# Reading side-chain substitutions in a minibinder for polynucleotide kinase

We start with a 70-residue minibinder built from three helices and their connecting loops. The prediction finds no reliable way to seat it on its target, a bacterial polynucleotide kinase or possibly just one domain of that enzyme.

Target sequence: MDGWIGVDLDGTLAHLGGYKGMDFIGSPITVMVNRVKRWLELGIRVKILTARVADDPDGHNKKVIEAYLKQHVGQVLEITCQKDMNMFELWDDRCVQVVKNTGLRVGEERRIHTREAAAR

Starting binder: RKRKLSKEEKKYIFREFFRLVSQIRNNPDDDDSREQRRAVLRQFLQYAEQVDDDDGEFDFMNRLARRALQ

The two are predicted to dock like this:
Amino acid sequence: MDGWIGVDLDGTLAHLGGYKGMDFIGSPITVMVNRVKRWLELGIRVKILTARVADDPDGHNKKVIEAYLKQHVGQVLEITCQKDMNMFELWDDRCVQVVKNTGLRVGEERRIHTREAAAR
Amino acid sequence: RKRKLSKEEKKYIFREFFRLVSQIRNNPDDDDSREQRRAVLRQFLQYAEQVDDDDGEFDFMNRLARRALQ
């Protein structure tokens, strides 16, 4: 069984300046592309997790992304719009990390303690 | 001085680490199995501290291990 790292496309792997249709993907973000390449060299499974394939019955958007990956990463990766039980980690510019089992975002525990101390 | 690992040693370690984390996520823990897997995760963290990781290749493994031990 193989776990995988999920990587968002627009804004994470590729520059996002504004919506220009499903045939356009921005230039590669070099730091993130190189990070993905290093993971792949170590045998780590990486999937592109993107909304672009959520409504893609003909597979056209997937083919556009596959060509982009071949050009900029050097190989085609799995592409999905769904998590599964084997996603170990997500890289996405639009996420807020929460501390496990707390409902608090990273760092929020410290601010709560500071407010409680001040209220005394 | 920290050790430097070969590329093949890194691949083996990452493959075994992913197998372990997958078992933790996919199987209900009984008391003995849970403690065995947590002990192995702690060993991975101790081992990662001894490795020359200037490129940050072990960062992902360390994050996963720490989250699994919470």
């Amino acid at each position: 069984m193989d776990g995988w790292i999920g990587v968002d496309l627009d804004g994470t792997l590729a520059h996002l300046g504004g919506y220009k249709g499903m045939d356009f993907i921005g230039s590669p973000i070099t730091v993130m592309v190189n990070r993905v390449k290093r993971w792949l060299e170590l045998g780590i499974r990486v999937k592109i997790l993107t909304a672009r394939v959520a409504d893609d019955p003909d597979g056209h958007n997937k083919k556009v992304i596959e060509a982009y990956l071949k050009q900029h990463v050097g190989q085609v990766l799995e592409i999905t719009c769904q998590k599964d039980m084997n996603m170990f980690e997500l890289w996405d510019d639009r996420c807020v990390q929460v501390v496990k089992n707390t409902g608090l975002r990273v760092g929020e525990e410290r601010r709560i303690h500071t407010r409680e101390a001040a209220a005394r | 001085r920290k050790r430097k690992l070969s590329k093949e040693e890194k691949k083996y370690i990452f493959r075994e680490f992913f197998r372990l984390v997958s078992q933790i996520r996919n199987n209900p823990d009984d008391d003995d199995s849970r403690e065995q897997r947590r002990a192995v995760l702690r060993q991975f963290l101790q081992y990662a501290e001894q490795v020359d990781d200037d490129d940050g290749e072990f960062d992902f493994m360390n994050r996963l291990a720490r989250r699994a031990l919470q």

All structures and binding outcomes here are computed estimates, and none has been measured. Each step applies substitutions to the best design so far, called the parent, and compares the variant with it.

## Step 1: F18Y, D55G and L64I

According to the prediction, the F18Y, D55G and L64I variant binds worse than the parent. It adds a hydroxyl in helix 1, removes a loop charge and puts a β-branched side chain in helix 3. Neither design docks reliably, so contacts cannot explain the difference. The parent stays.

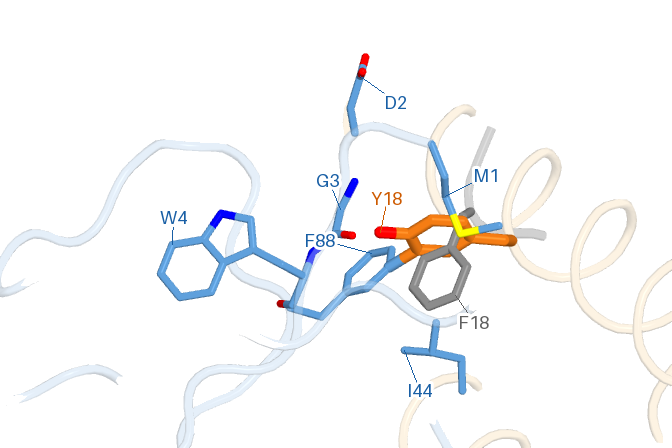
F18Y, with the old side chain gray, the new one orange, and target residues including Gly3, Ile44 and Phe88 blue. Only one of the repeated predictions is pictured each time, with dashes for its possible hydrogen bonds; the text follows the consensus of the predictions, so the two can differ.

## Step 2: F44L, E57D and F60L

With F44L, E57D and F60L, the binder is likely far tighter than the parent in the model, and a defined pose appears. Leu60, in helix 3, nestles against the target's Ile5, Trp39 and Ile44. Asp57, in the preceding loop, forms a salt bridge with target Arg38 and lies against target Leu42. The binder's Leu44, in helix 2, makes no lasting contact.

Leucine may fit the hydrophobic patch better than a rigid ring, and the shorter acid may place its charge better, though neither effect is isolated. This variant becomes the parent.

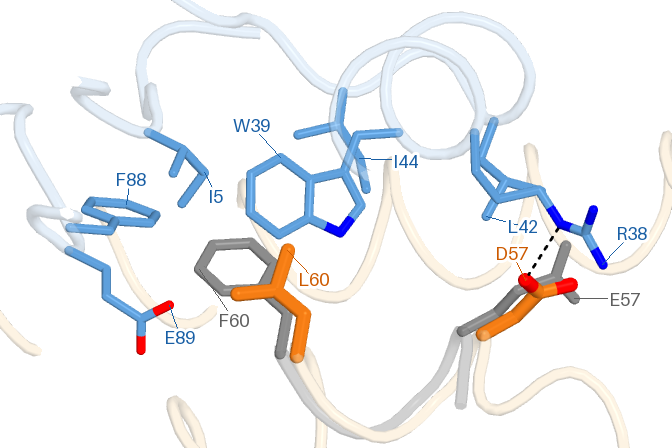
F60L and E57D with target residues including Ile5, Arg38, Trp39, Leu42 and Ile44.

## Step 3: F18H and D55R

The predicted affinity of the F18H and D55R variant falls sharply. The parent's Phe18 spreads across target Met1, Gly3, Ile5, Ile44 and Phe88, whereas the smaller, more polar histidine loses both isoleucines. Arg55 trades aspartate's salt bridge to target Arg38 for one to Glu41, while remaining beside the like-charged Arg38. Binder residues 21, 22 and 25 also lose contacts around target Met87 and Phe88. Poorer hydrophobic coverage is a plausible cause, and we keep the parent.

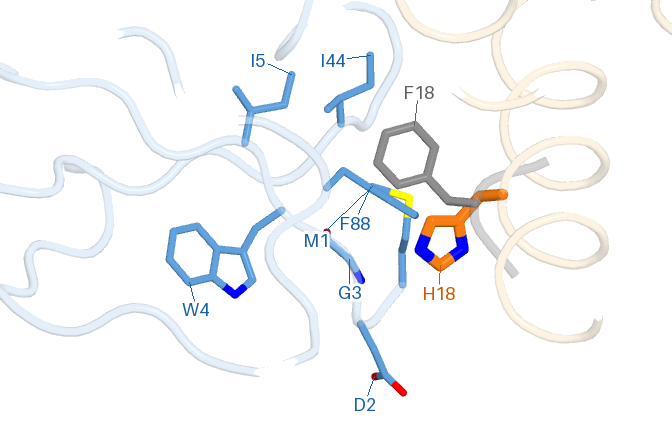
F18H with target residues including Met1, Gly3, Ile5, Ile44 and Phe88.

## Step 4: K7H, R25N and D55Q

After K7H, R25N and D55Q, computed binding remains comparable. In helix 1, His7 keeps lysine's contact with target Glu41, adds a hydrogen bond to its backbone and reaches Leu42. Asn25 gives up arginine's hydrogen bond to the target's Met87 backbone and only grazes Phe88. Gln55 replaces the salt bridge to target Arg38 with a hydrogen bond. Either gains offset losses or these contacts matter little. The parent is unchanged.

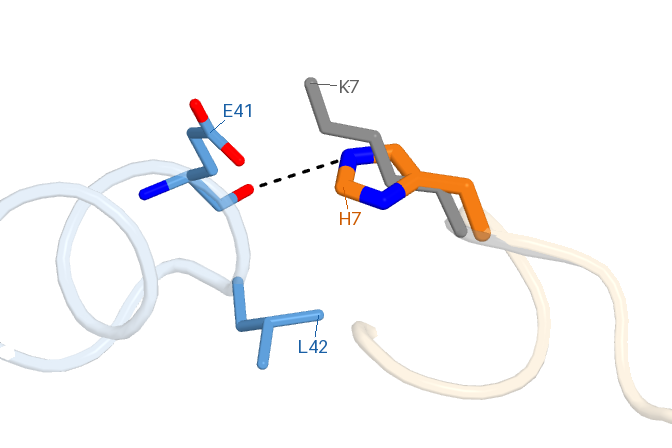
K7H beside target Glu41 and Leu42.

## Step 5: K11N, F18S and D57Q

The combination K11N, F18S and D57Q is predicted to impair binding severely, and the variant no longer settles on the target. In the parent, Lys11 rests on target Leu42, Phe18 covers the hydrophobic patch and Asp57 pairs with target Arg38. Asparagine is shorter, serine has no ring and glutamine has no charge, so several supports probably go at once. None is carried forward.

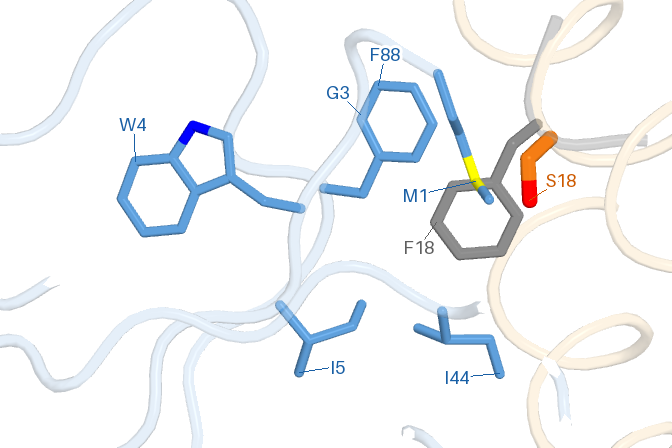
F18S laid onto the parent's pose, with target residues including Ile5, Ile44 and Phe88.

## Step 6: R25F, D55Y and D57E

The model has the R25F, D55Y and D57E variant binding far worse than the parent. Phe25 still meets target Phe88 but cannot hydrogen-bond to the Met87 backbone. Tyr55 leans on target Arg38 without a charge, and Glu57 retains only target Leu42, so neither salt bridge to Arg38 survives. Glutamate also occupied position 57 in the unseated starting design, which suggests that length matters here as well as charge. The parent stands.

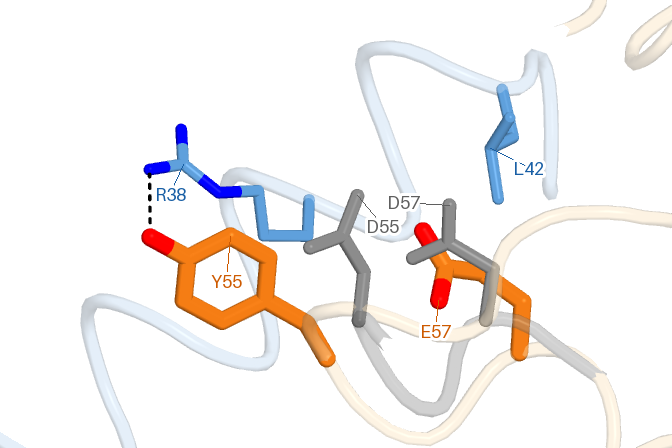
D57E and D55Y beside target Arg38 and Leu42.

## Step 7: K7R, R25E and D55V

With K7R, R25E and D55V, we expect a much looser binder. Arg7 only brushes target Glu41. Glu25 and Val55 lose their predecessors' hold on target Met87, Phe88 and Arg38, and the binder's Phe18 slips off target Gly3 and Ile5. Since step 4 tolerates neutral polar residues at 25 and 55, the trouble may lie in these particular replacements and the disturbed packing. We retain the parent.

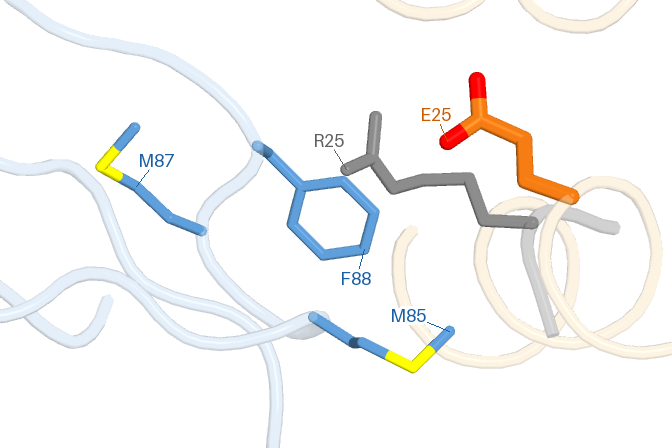
R25E with target Met85, Met87 and Phe88.

## Step 8: S22I and L60Y

Computed affinity drops steeply for the S22I and L60Y variant. In helix 1, Ile22 adds target Gly3 to serine's contact with Phe88. Tyr60 keeps target Ile5 and Trp39 and hydrogen-bonds to Glu89, but leaves Ile44. Meanwhile the binder's Phe18 loses target Gly3 and Ile5. The bulkier side chains may crowd it out, a reminder that new contacts can come at the expense of old ones. The parent stays.

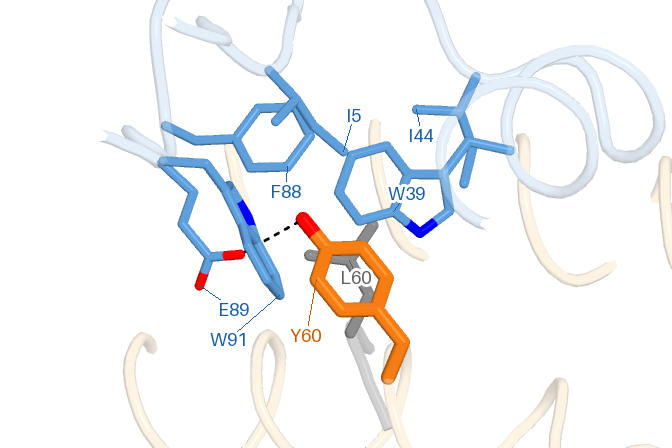
L60Y with target residues including Ile5, Trp39, Ile44 and Glu89.

## Step 9: K10E and L64P

After K10E and L64P, modelled binding deteriorates greatly, and no dependable pose remains. The parent's Lys10 lies against target Leu42, and its Leu64 against target Phe88 and Glu89. Glutamate reverses the charge at 10, while proline removes a backbone hydrogen-bond donor within helix 3. A distorted helix is a reasonable suspicion, although the two effects cannot be separated. Both substitutions are dropped.

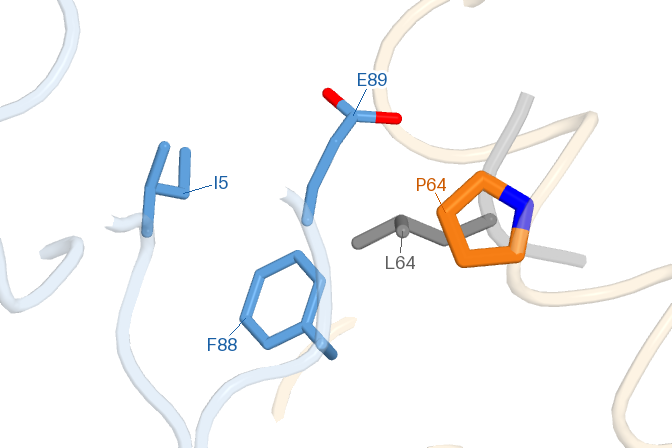
L64P with target Ile5, Phe88 and Glu89.

## Step 10: R25V and D55Y

The pair R25V and D55Y weakens predicted binding by a large margin. Short Val25 loses target Met87 and Phe88 and merely skims Met85. Tyr55 again touches target Arg38 without a salt bridge, and the binder's Phe18 again loses target Gly3 and Ile5. Hydrophobic residues seem poorly suited to at least one of these two positions, but they have been changed together. The parent is kept.

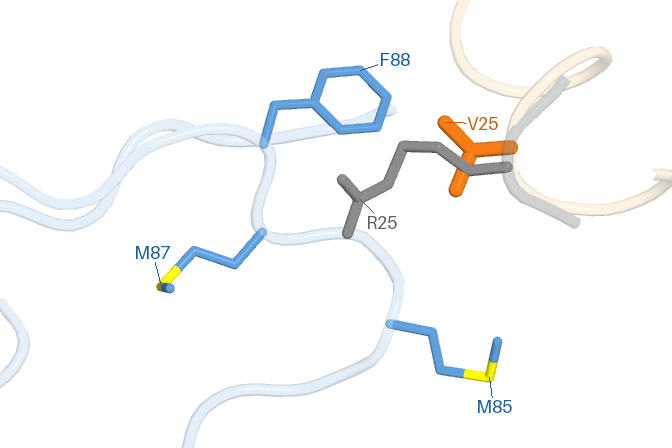
R25V with target Met85, Met87 and Phe88.

## Step 11: F18Y, R34L and L60I

By the prediction, the F18Y, R34L and L60I variant binds far worse than the parent. Tyr18 gains hydrogen bonds to the backbone of target Gly3 and Trp4 but loses Ile5. Ile60, branched nearer the backbone than leucine, loses target Ile44, as does the binder's Phe14. Position 34, in helix 2, has no regular contact before or after. The new hydrogen bonds apparently do not repay the lost hydrophobic fit, and the parent remains.

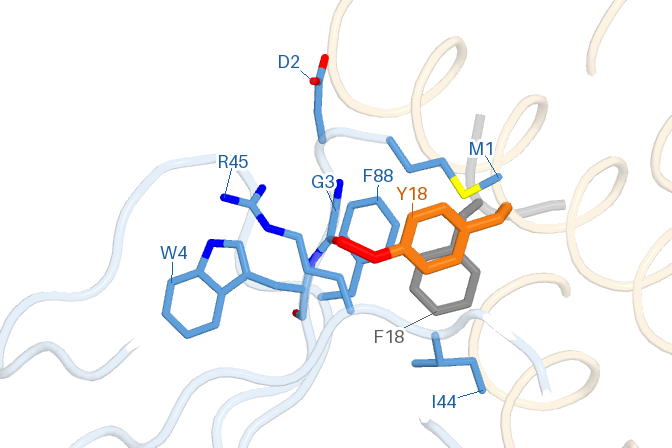
F18Y with target residues including Gly3, Trp4, Ile44 and Phe88.

## Step 12: K7E, K10V and F18L

The K7E, K10V and F18L binder is computed to be looser than the parent, and its pose shifts. Glu7 forms a salt bridge with target Arg38 but sits near the like-charged Glu41. Val10 has only a faint hold on target Arg38 and Leu42. Leu18 keeps target Met1 and Ile44 and picks up Gly43, losing Gly3, Ile5 and Phe88. Leucine may simply be too small to span the patch. We stay with the parent.

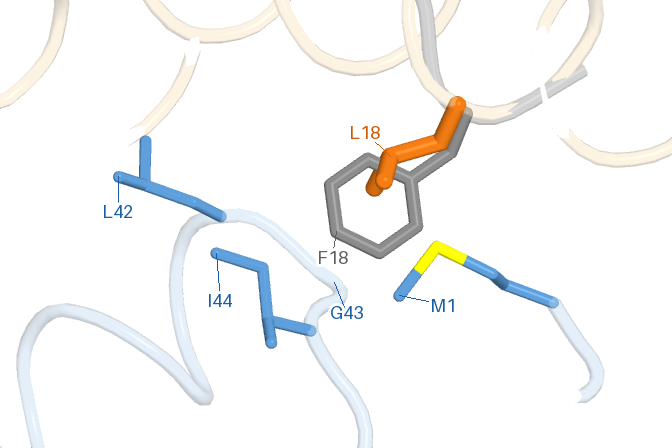
F18L, with the parent laid onto the new pose, beside target Met1, Leu42, Gly43 and Ile44.

## Step 13: F14Y, D31G and D59E

The expected affinity of the F14Y, D31G and D59E variant increases. In helix 1, Tyr14 touches both Leu42 and Ile44 of the target, where phenylalanine touches only Ile44. Positions 31, in a loop, and 59, in helix 3, make no persistent contact before or after.

Broader coverage by the ring may help, but Phe14 also reaches target Leu42 in several poorer variants, so the contacts do not fully explain the gain. All three substitutions pass into the new parent.

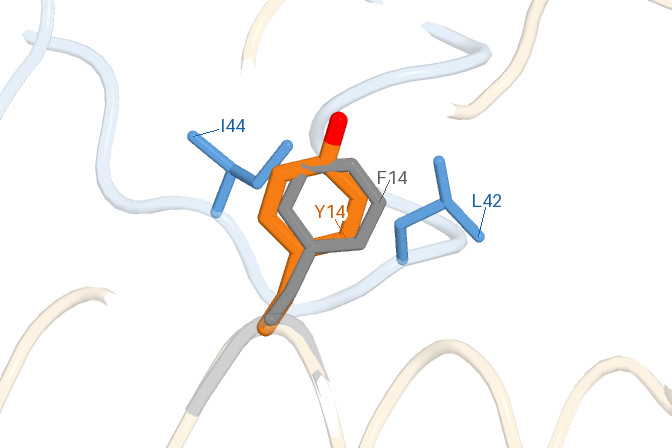
F14Y beside target Leu42 and Ile44.

## Step 14: D57Y and L64F

After D57Y and L64F, predicted binding worsens drastically, and the model cannot place the binder with confidence. Tyrosine cannot reproduce Asp57's salt bridge to target Arg38, and phenylalanine may be too bulky where Leu64 meets target Phe88 and Glu89. Either could be responsible, so both original residues stay.

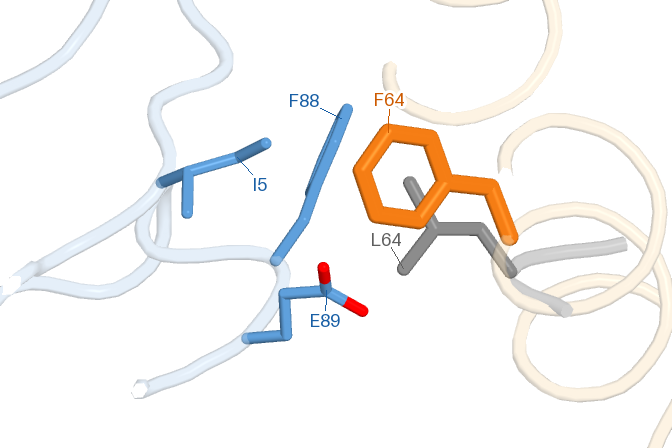
L64F with target Ile5, Phe88 and Glu89.

## Step 15: L5P and K7L

The pair L5P and K7L improves computed binding. Position 5, in the loop before helix 1, stays clear of the target. The parent's Lys7 just grazes target Glu41, and Leu7 lightly touches Arg38, Glu41 and Leu42. The binder's Arg15 also gains contact with target Met1. Proline may stiffen the loop, and leucine removes a positive charge near target Arg38, but such light contacts leave the cause uncertain. This variant becomes the parent.

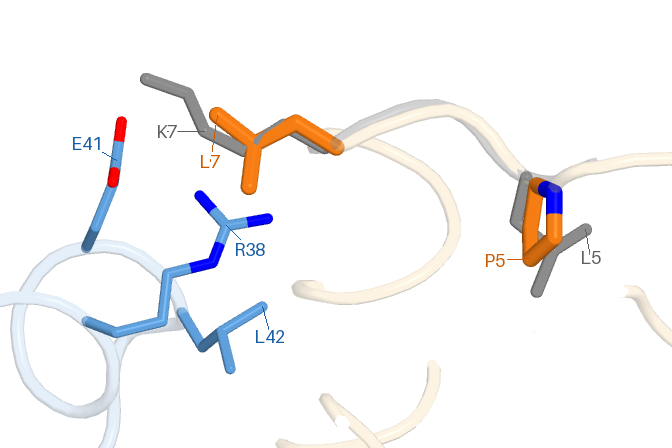
K7L and L5P with target Arg38, Glu41 and Leu42.

## Step 16: R15A and S22G

According to the prediction, the R15A and S22G variant binds about as well as the parent. Ala15 keeps only a trace of arginine's contact with target Met1. Ser22 lightly touches target Asp2, Gly3, Asn86 and Phe88, while glycine brushes only Phe88. Both side chains appear largely dispensable, but trimming them brings no gain, so the parent stays.

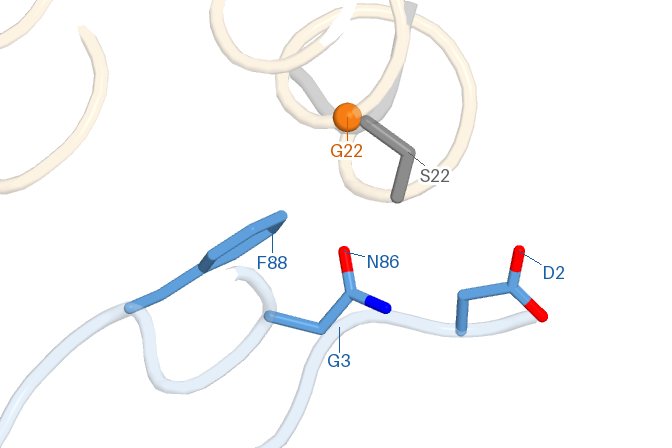
S22G with target Asp2, Gly3, Asn86 and Phe88.

## The resulting design

The best design comes from step 15 and carries L5P, K7L, F14Y, D31G, F44L, E57D, D59E and F60L. It has a confidently modelled interface and is predicted to bind far better than the starting design.

Final binder: RKRKPSLEEKKYIYREFFRLVSQIRNNPDDGDSREQRRAVLRQLLQYAEQVDDDDGDFELMNRLARRALQ

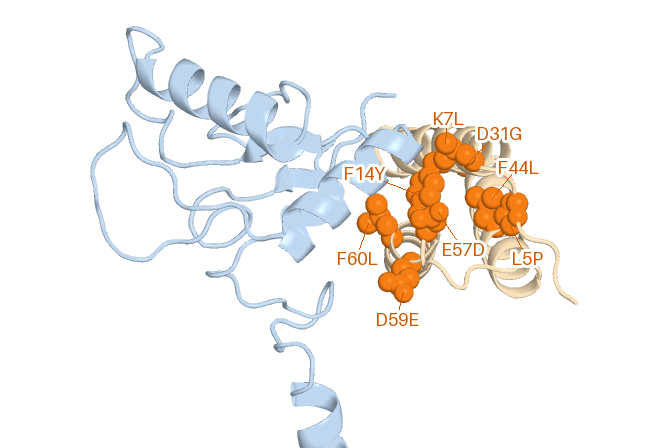
The final complex, with the target pale blue, the binder pale orange and side chains that differ from the start as orange spheres.

## What this target wants from a binder

The predictions favor close hydrophobic coverage of the target's Ile5, Trp39, Leu42, Ile44 and Phe88. Helix 1 provides a broad, nonpolar ring at Phe18, flanked by Tyr14 and Val21, while the long side chains of Lys10 and Lys11 rest on target Leu42. Helix 3 provides leucines at 60 and 64. Every variant that replaces Phe18, Leu60 or Leu64 is predicted to bind worse, though always alongside other substitutions.

Around this patch, the predictions favor complementary charges. The short Asp57 pairs with target Arg38, and Arg63 and Arg67 pair with target Glu89. The backbone at binder positions 67 and 70 also hydrogen-bonds to target Lys100.

Positions 7 and 15 look more forgiving, and 25 and 55 accept neutral polar residues. The models argue against hydrophobic replacements at 25 and 55 together, added bulk around 22, 60 and 64, and proline within helix 3. Above all, they disfavor gaining a peripheral contact or hydrogen bond at the cost of the central hydrophobic fit.